Side-chain replacements in a nanobody against adenylyl-sulfate kinase

The target is adenylyl-sulfate kinase from Actinomycetes: MRPLEFDAVWINGSVGTGKTTTAEAVGAELERLGVPGAVIDVDWLRRAWPAPAGDRFNEALARANIRAIAANFREHGARVIVSAGVIEAAAELGLVSDALAARRMLHVLLTLDPVVAAARLQARHGEDAGLEWHLRRHPELAGILDRAGFKDEVVVDTTRLSPDAAARAIVARVFPPTGTRITE

The starting binder is a 125-residue nanobody: EVQLVESGGRLVRTGGSLRLSCAASGYTVSNYIMGWFRQAPGKEREVVAAILSRGSGAWYADSVKGRFTISRDNAKNTVYLQMNSLKPEDTAVYYCARYDLKRDGDILEYEGIYWGQGTQVTVSS

This is the structural model for those sequences.
């Protein structure tokens, strides 16, 4: 069994960048390679109401759920847990890595040309009220992520990459580099 | 053969107005997302406005929203950028562009961008 550089992958990005689709494709590529793993869509782990004051997106709840679910996945034999979810602040990376019980987490930040994002959102939502919210939110959240001060993120521009191509690039990073490397 | 030819760029004073034109040949403009990009000296090319291929959609960068309007004239196969309340920071070479997207299942796949040659807009104090 090949050694792993990372035992967790976090797929981050603004609305409309394809976080869930990319995480599913990463999971599928790991499965094709015979790497035991699991996929988590973090948005489903925060969907409880009412949210407490000061934590309107239920971030603390989501981390508690991640901890419980990741423990079960690891006991089941998962070597890599792939998560799709928004992380807006660099300080939160350590908290989710701890919740995943990760030895080392690969942080992937998805980006997308804003016109392509608008076109994809329009195709998905048509002209309903959900479209208007997503069109406003995508650039807002993309700006927050750009200013977040992440240190070791791998940026994947999904403008030009299919989900499958993005997944192959991400999964290649999950394994140690082949041959000798000069650290840069 | 696909061609995009921009025209209308010139020197204007702050607060002035200008309309850029992009005459397209080799395809029908209404079937594609058409955009305007600009590149100021020493800066990267940035998208300014786009008109989506269906619906009522147009997208604008925050820096030009409310001042610039993108439109198309299907009979002339031409896309326009109306620029009002011009500022010195709008000085740039403006490029017409066609976004090539196609549906592959549930996803619009990005195939690339076809560029025009550009037209210079200079806004003086």
């Amino acid at each position: 069994m090949r050694p792993l550089e990372f035992d967790a992958v976090w797929i981050n990005g603004s609305v409309g960048t394809g976080k869930t689709t990319t995480a599913e494709a990463v999971g599928a590529e790991l499965e094709r390679l015979g790497v035991p793993g699991a996929v988590i869509d973090v948005d489903w782990l925060r969907r409880a109401w009412p949210a407490p004051a000061g934590d309107r997106f239920n971030e603390a709840l989501a981390r508690a759920n991640i901890r419980a679910i990741a423990a079960n996945f690891r006991e089941h034999g998962a070597r890599v847990i792939v998560s799709a979810g928004v992380i807006e602040a660099a300080a939160e990376l350590g908290l989710v890595s701890d919740a995943l019980a990760a030895r080392r987490m690969l942080h992937v930040l998805l980006t997308l040309d804003p016109v392509v994002a608008a076109a994809r959102l329009q195709a998905r939502h048509g002209e309903d009220a959900g479209l208007e919210w997503h069109l406003r939110r995508h650039p807002e959240l993309a700006g927050i992520l750009d200013r977040a001060g992440f240190k070791d993120e791998v940026v994947v521009d999904t403008t030009r990459l299919s989900p499958d191509a993005a997944a192959r690039a991400i999964v290649a990073r999950v394994f140690p580099p082949t041959g000798t490397r000069i650290t840069e | 053969e696909v061609q995009l030819v921009e025209s209308g760029g010139r020197l204007v004073r702050t607060g002035g107005s200008l309309r850029l034109s992009c005459a397209a040949s080799g395809y029908t403009v209404s079937n594609y997302i058409m955009g305007w990009f600009r590149q100021a000296p020493g800066k990267e090319r940035e998208v300014v406005a786009a008109i989506l291929s269906r619906g009522s959609g147009a997208w604008y960068a925050d820096s030009v929203k409310g001042r610039f309007t993108i439109s198309r004239d299907n009979a002339k196969n031409t896309v326009y950028l109306q620029m009002n309340s011009l500022k010195p920071e709008d000085t740039a070479v403006y490029y017409c562009a066609r976004y090539d997207l196609k549906r592959d299942g549930d996803i619009l796949e990005y195939e690339g961008i076809y560029w025009g040659q550009g037209t210079q807009v200079t806004v003086s104090s």

The site centres on a helical stretch of the target from Pro114 to Arg124, with the loop residues Asp113, Glu127 and Thr159 to Ser162 nearby. Numbering is sequential along each chain, with no antibody scheme applied. At the start, binder Val47, Ala50, Trp59 and Tyr99 gather around target Val115, and binder Leu52 meets target Gln122. In the binder's CDR3, Leu108 lies against the helix and Tyr110 reaches target Thr159 and Arg160. All structures here, and all verdicts on whether binding rises, falls or holds, are computed rather than measured.

1. Tyr99Thr, in CDR3, is expected to reduce affinity relative to the starting design. The tyrosine hydrogen-bonds to target Asp113 and rests against Asp113, Val115 and Val116. Threonine keeps a hydroxyl but is probably too short to cover this patch. The candidate has no reliably modelled pose, so its contacts are unknown.

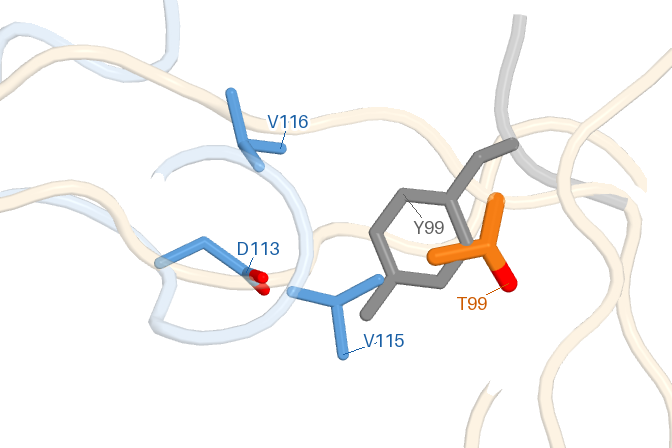
Tyr99Thr is overlaid on the earlier pose, with the old side chain gray, the new one orange, and target Asp113, Val115 and Val116 blue. Only one of the repeated predictions is pictured each time, with dashes for its possible hydrogen bonds; the discussion ignores those that don't recur across predictions.

2. With Tyr110Asp, also in CDR3, predicted binding is weaker than at the start. The tyrosine lies against target Val116, Thr159 and Arg160, while the aspartate candidate cannot be placed with confidence. An acid might seem a natural partner for arginine, but losing the ring's nonpolar surface probably outweighs any such attraction.

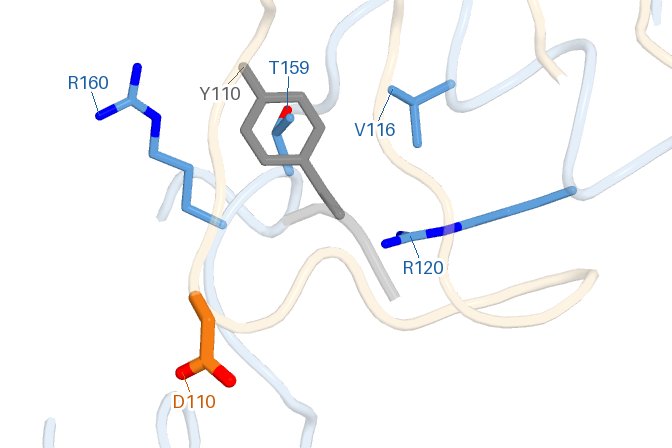
Tyr110Asp is overlaid on the earlier pose beside target Val116, Arg120, Thr159 and Arg160.

3. The CDR2 pair Gly55Ala and Ser56Asp leaves predicted binding about the same. Position 55 trades a glancing contact with target Glu127 for one with Gln122, and position 56 has no consistent partner before or after. Binder Leu52 picks up target Ala118, but the starting design remains the best so far.

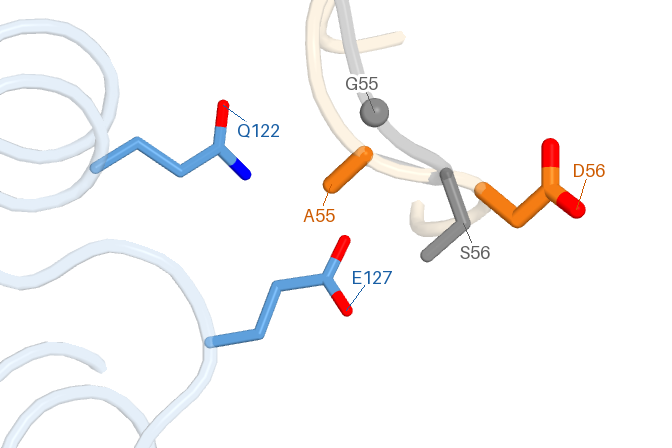
Gly55Ala and Ser56Asp appear with target Gln122 and Glu127.

4. Tyr99Asn weakens predicted binding. An amide could in principle hydrogen-bond to target Asp113, but it lacks the tyrosine's reach and the broad face that covers Val115 and Val116. No dependable pose emerges. Together with the threonine candidate, this suggests that a small polar group cannot stand in for the ring, and Tyr99 stays.

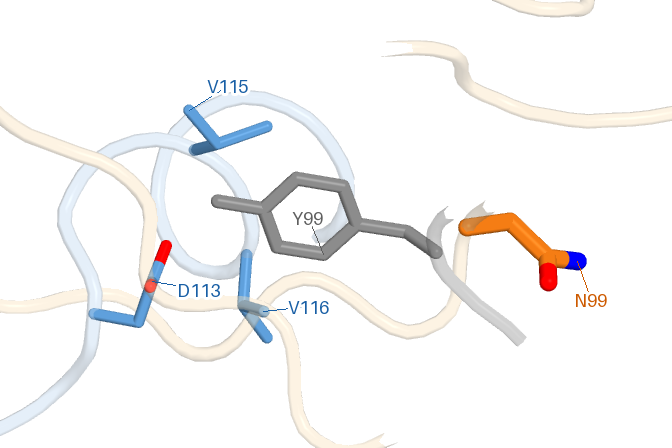
Tyr99Asn is overlaid on the earlier pose near target Asp113, Val115 and Val116.

5. Leu108Val and Tyr110Leu together are expected to enhance affinity, and this candidate becomes the best design so far. Val108 gives up target Ala123 but keeps Ala119 and Arg120, including a backbone hydrogen bond to the latter. Leu110 retains the tyrosine's three partners and adds a backbone-to-backbone hydrogen bond with target Thr159. Elsewhere, binder Ile33 now meets target Val115, and binder Glu109 meets target Leu161 and Ser162. Smaller side chains may let CDR3 settle closer, though neither replacement can be credited alone.

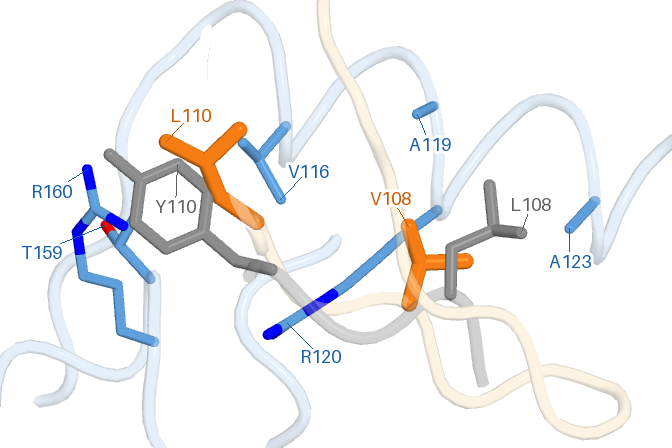
Leu108Val and Tyr110Leu are shown with target Val116, Ala119, Arg120, Ala123, Thr159 and Arg160.

6. Gly57Arg, in CDR2, makes no appreciable difference to predicted affinity and is not kept. The glycine has no regular partner, whereas the arginine forms salt bridges with target Glu127 and Glu132 and leans on Leu131 and Leu135. The cost of desolvating charges and ordering a flexible side chain may cancel what these contacts offer.

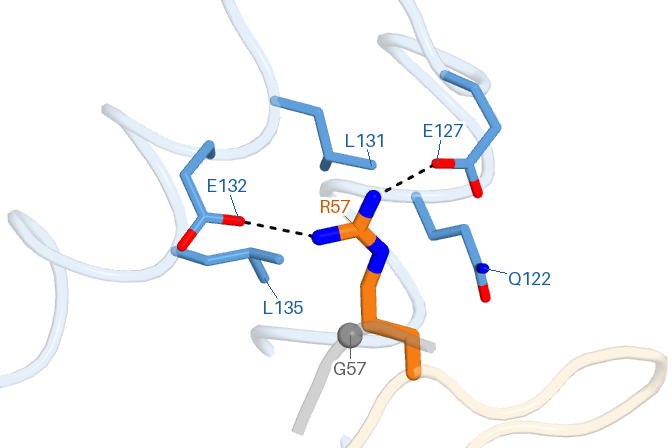
Gly57Arg is shown with target Gln122, Glu127, Leu131, Glu132 and Leu135.

7. When Gly55Gln in CDR2 is combined with Glu109Asp in CDR3, predicted binding is much weaker, and both are dropped. Beforehand, Gly55 only grazes target Glu127, while Glu109 lies against target Leu161 and Ser162. Afterwards, the pose is uncertain. The shorter acid may hold its charge awkwardly near the target loop, or glutamine may disturb CDR2, and this candidate cannot separate the two.

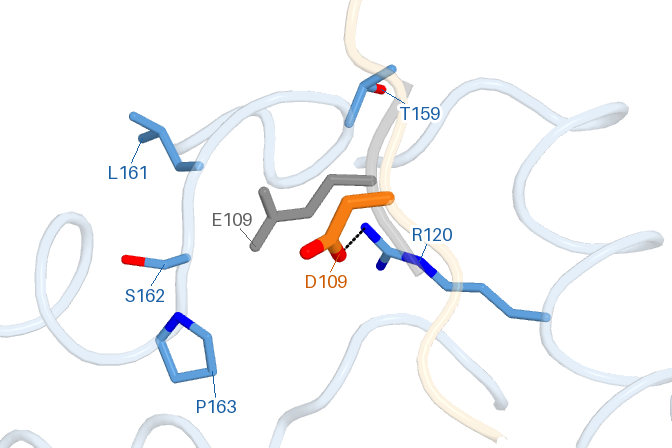
Glu109Asp appears with target Arg120, Thr159, Leu161, Ser162 and Pro163.

8. Leu110Phe is expected to reduce affinity. Phenylalanine still touches target Val116, Thr159 and Arg160, but the backbone hydrogen bond with Thr159 disappears. Binder Ile33, Ile107 and Glu109 also lose contact with target Val115, Pro163 and Leu161, respectively. A regained hydrogen bond from binder Tyr99 to target Asp113 and a contact from binder Arg103 to target Ala123 do not compensate. Since Tyr110 also lacks the Thr159 bond, a ring may hold the two backbones apart.

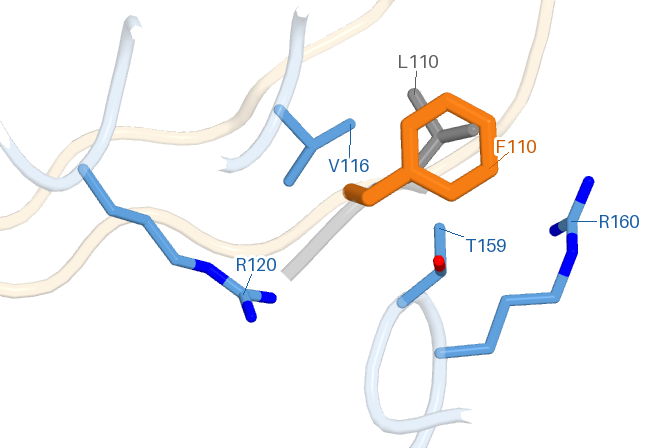
Leu110Phe is drawn beside target Val116, Arg120, Thr159 and Arg160.

9. For Leu110Asp, predicted binding is far weaker than for the best design so far. Leucine offers a nonpolar surface to target Val116, Thr159 and Arg160, and the aspartate candidate yields no trustworthy pose. The two side chains branch similarly, so the likely problem is burying a charge, which also fits the result for Tyr110Asp.

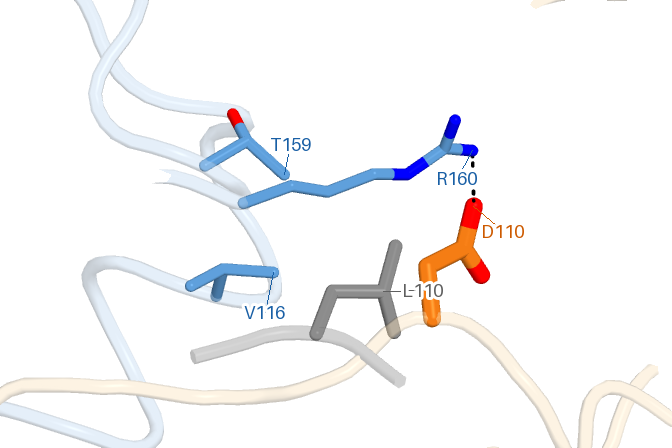
Leu110Asp is drawn beside target Val116, Thr159 and Arg160.

10. Glu109Gln strengthens predicted binding and is carried forward with Val108 and Leu110. Glutamine preserves the contacts with target Leu161 and Ser162 and adds a hydrogen bond to the backbone of Arg160. Binder Asp106 also comes against target Arg124. The amide has about the reach of glutamate but is neutral and can donate a hydrogen bond to a backbone carbonyl, which plausibly explains the gain.

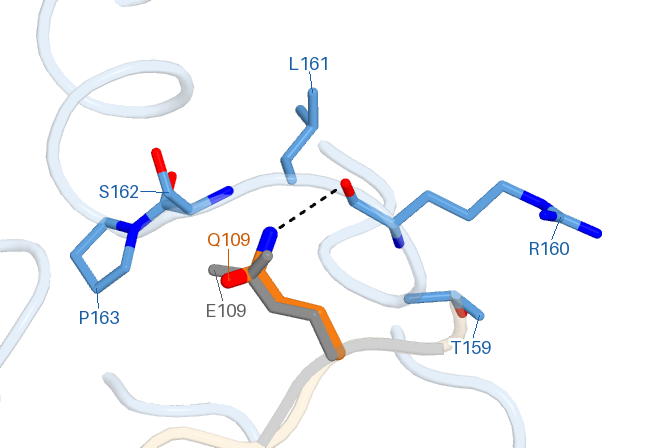
Glu109Gln is shown along target Thr159, Arg160, Leu161, Ser162 and Pro163.

11. After Arg54Lys, in CDR2, expected affinity is essentially unchanged. Neither side chain makes a lasting contact with the target, and both are positively charged, so the interface has little reason to respond. The best design so far keeps Arg54.

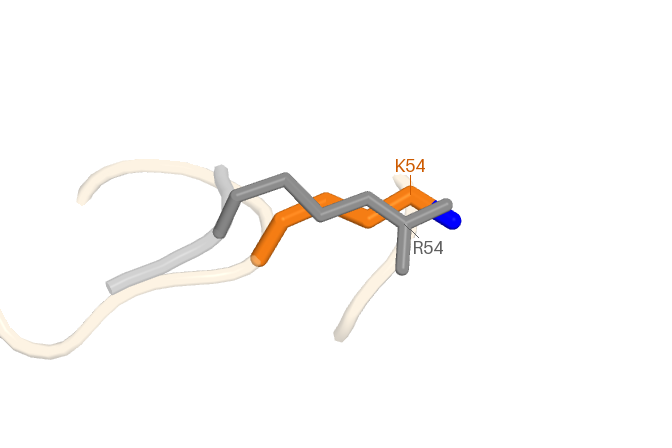
Arg54Lys is shown with no target residue close enough to be drawn.

12. Pairing Ser53Thr with Arg54Lys gives predicted binding on a par with the best design so far. Ser53 just brushes target Gln122, whereas threonine hydrogen-bonds to it, and position 54 goes from no regular contact to a faint one with target Glu127. The new hydrogen bond may merely replace one with water. Neither replacement is retained.

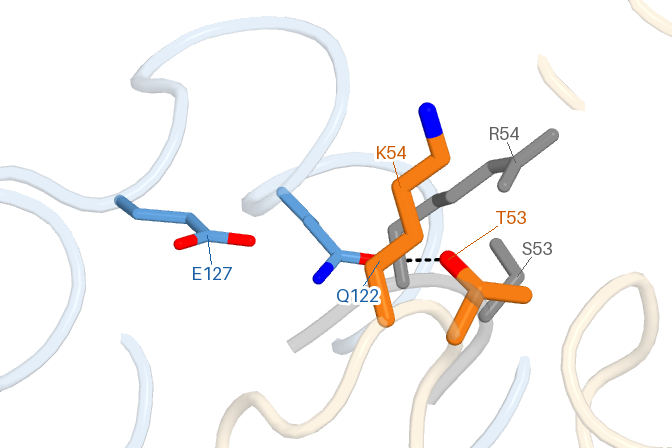
Ser53Thr and Arg54Lys appear with target Gln122 and Glu127.

13. Leu110Trp is expected to reduce affinity sharply. In the best design so far, leucine sits against target Thr159 and Arg160 and shares a backbone hydrogen bond with Thr159. With tryptophan, no convincing arrangement is found. The indole is probably too bulky, in line with the milder loss predicted for phenylalanine, and Leu110 stays.

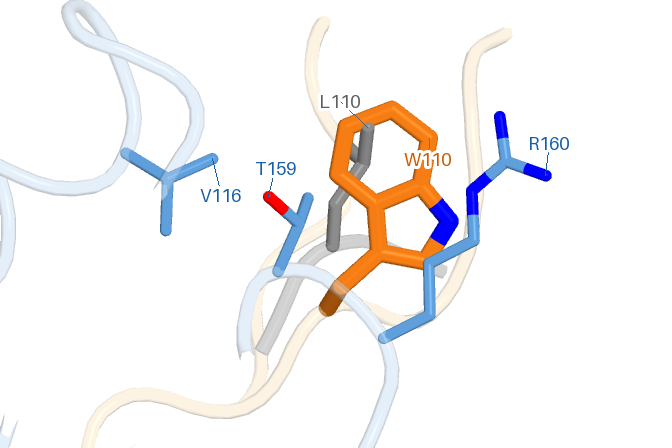
Leu110Trp is drawn beside target Val116, Thr159 and Arg160.

14. With Ile33Val, in CDR1, predicted binding is stronger, and the replacement joins the best design so far. Isoleucine presses against target Val115 and Ala119, while valine, one carbon smaller, only skims them. Meanwhile binder Leu110 recovers its contact with target Val116. Trimming one side chain may allow the rest of the interface to seat better.

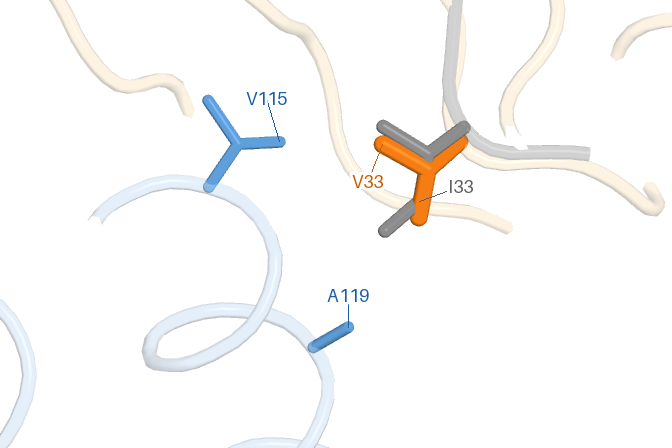
Ile33Val is shown with target Val115 and Ala119.

15. Arg54Lys, now made in the design carrying Val33, has no clear effect on predicted binding. Arginine lightly touches target Glu127, and lysine makes similarly marginal contacts with Gln122 and Glu127. Binder Asp106 gains target Ala123 without evident benefit. Position 54 again appears peripheral, and the replacement is not adopted.

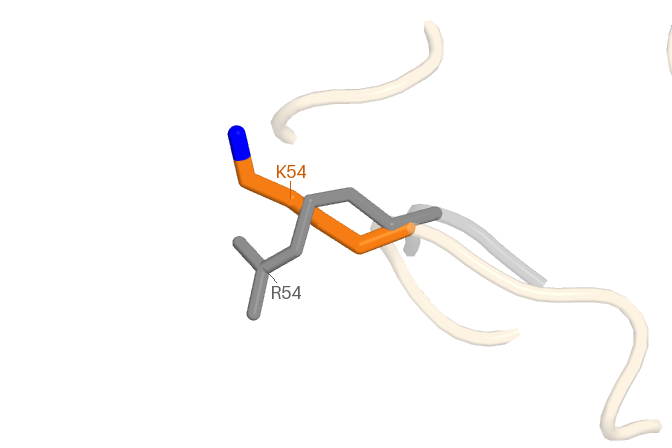
Arg54Lys appears alone, as no target residue is near enough to be drawn.

The best design overall is candidate 14, which carries Ile33Val, Leu108Val, Glu109Gln and Tyr110Leu. Its predicted binding is much stronger than that of the starting design, and its interface is modelled with moderate confidence.

Its sequence is: EVQLVESGGRLVRTGGSLRLSCAASGYTVSNYVMGWFRQAPGKEREVVAAILSRGSGAWYADSVKGRFTISRDNAKNTVYLQMNSLKPEDTAVYYCARYDLKRDGDIVQLEGIYWGQGTQVTVSS

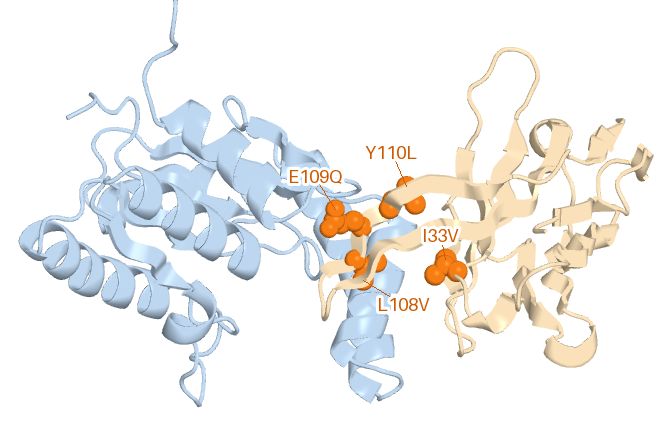
The whole final complex has the target in pale blue and the binder in pale orange, with orange spheres marking the side chains that differ from the start.

Against this target, the predictions favor a binder that covers the helix with nonpolar side chains and hydrogen-bonds to the neighbouring loop. Binder Val47, Ala50, Trp59 and Tyr99 surround target Val115, while binder Leu52 and Ser53 meet target Gln122. Position 99 does better with tyrosine than with a small polar residue, and position 33 does better with valine than with isoleucine.

In CDR3, the favored combination is valine at 108 against target Ala119 and Arg120, a neutral glutamine at 109 bonding to the backbone of target Arg160, and a medium-sized aliphatic leucine at 110, whose backbone pairs with target Thr159. The predictions argue against aromatic rings or aspartate at 110, and prefer the amide to an acid at 109. The CDR2 replacements tried at positions 53 to 57 bring no expected gain in affinity, even when they add hydrogen bonds or salt bridges.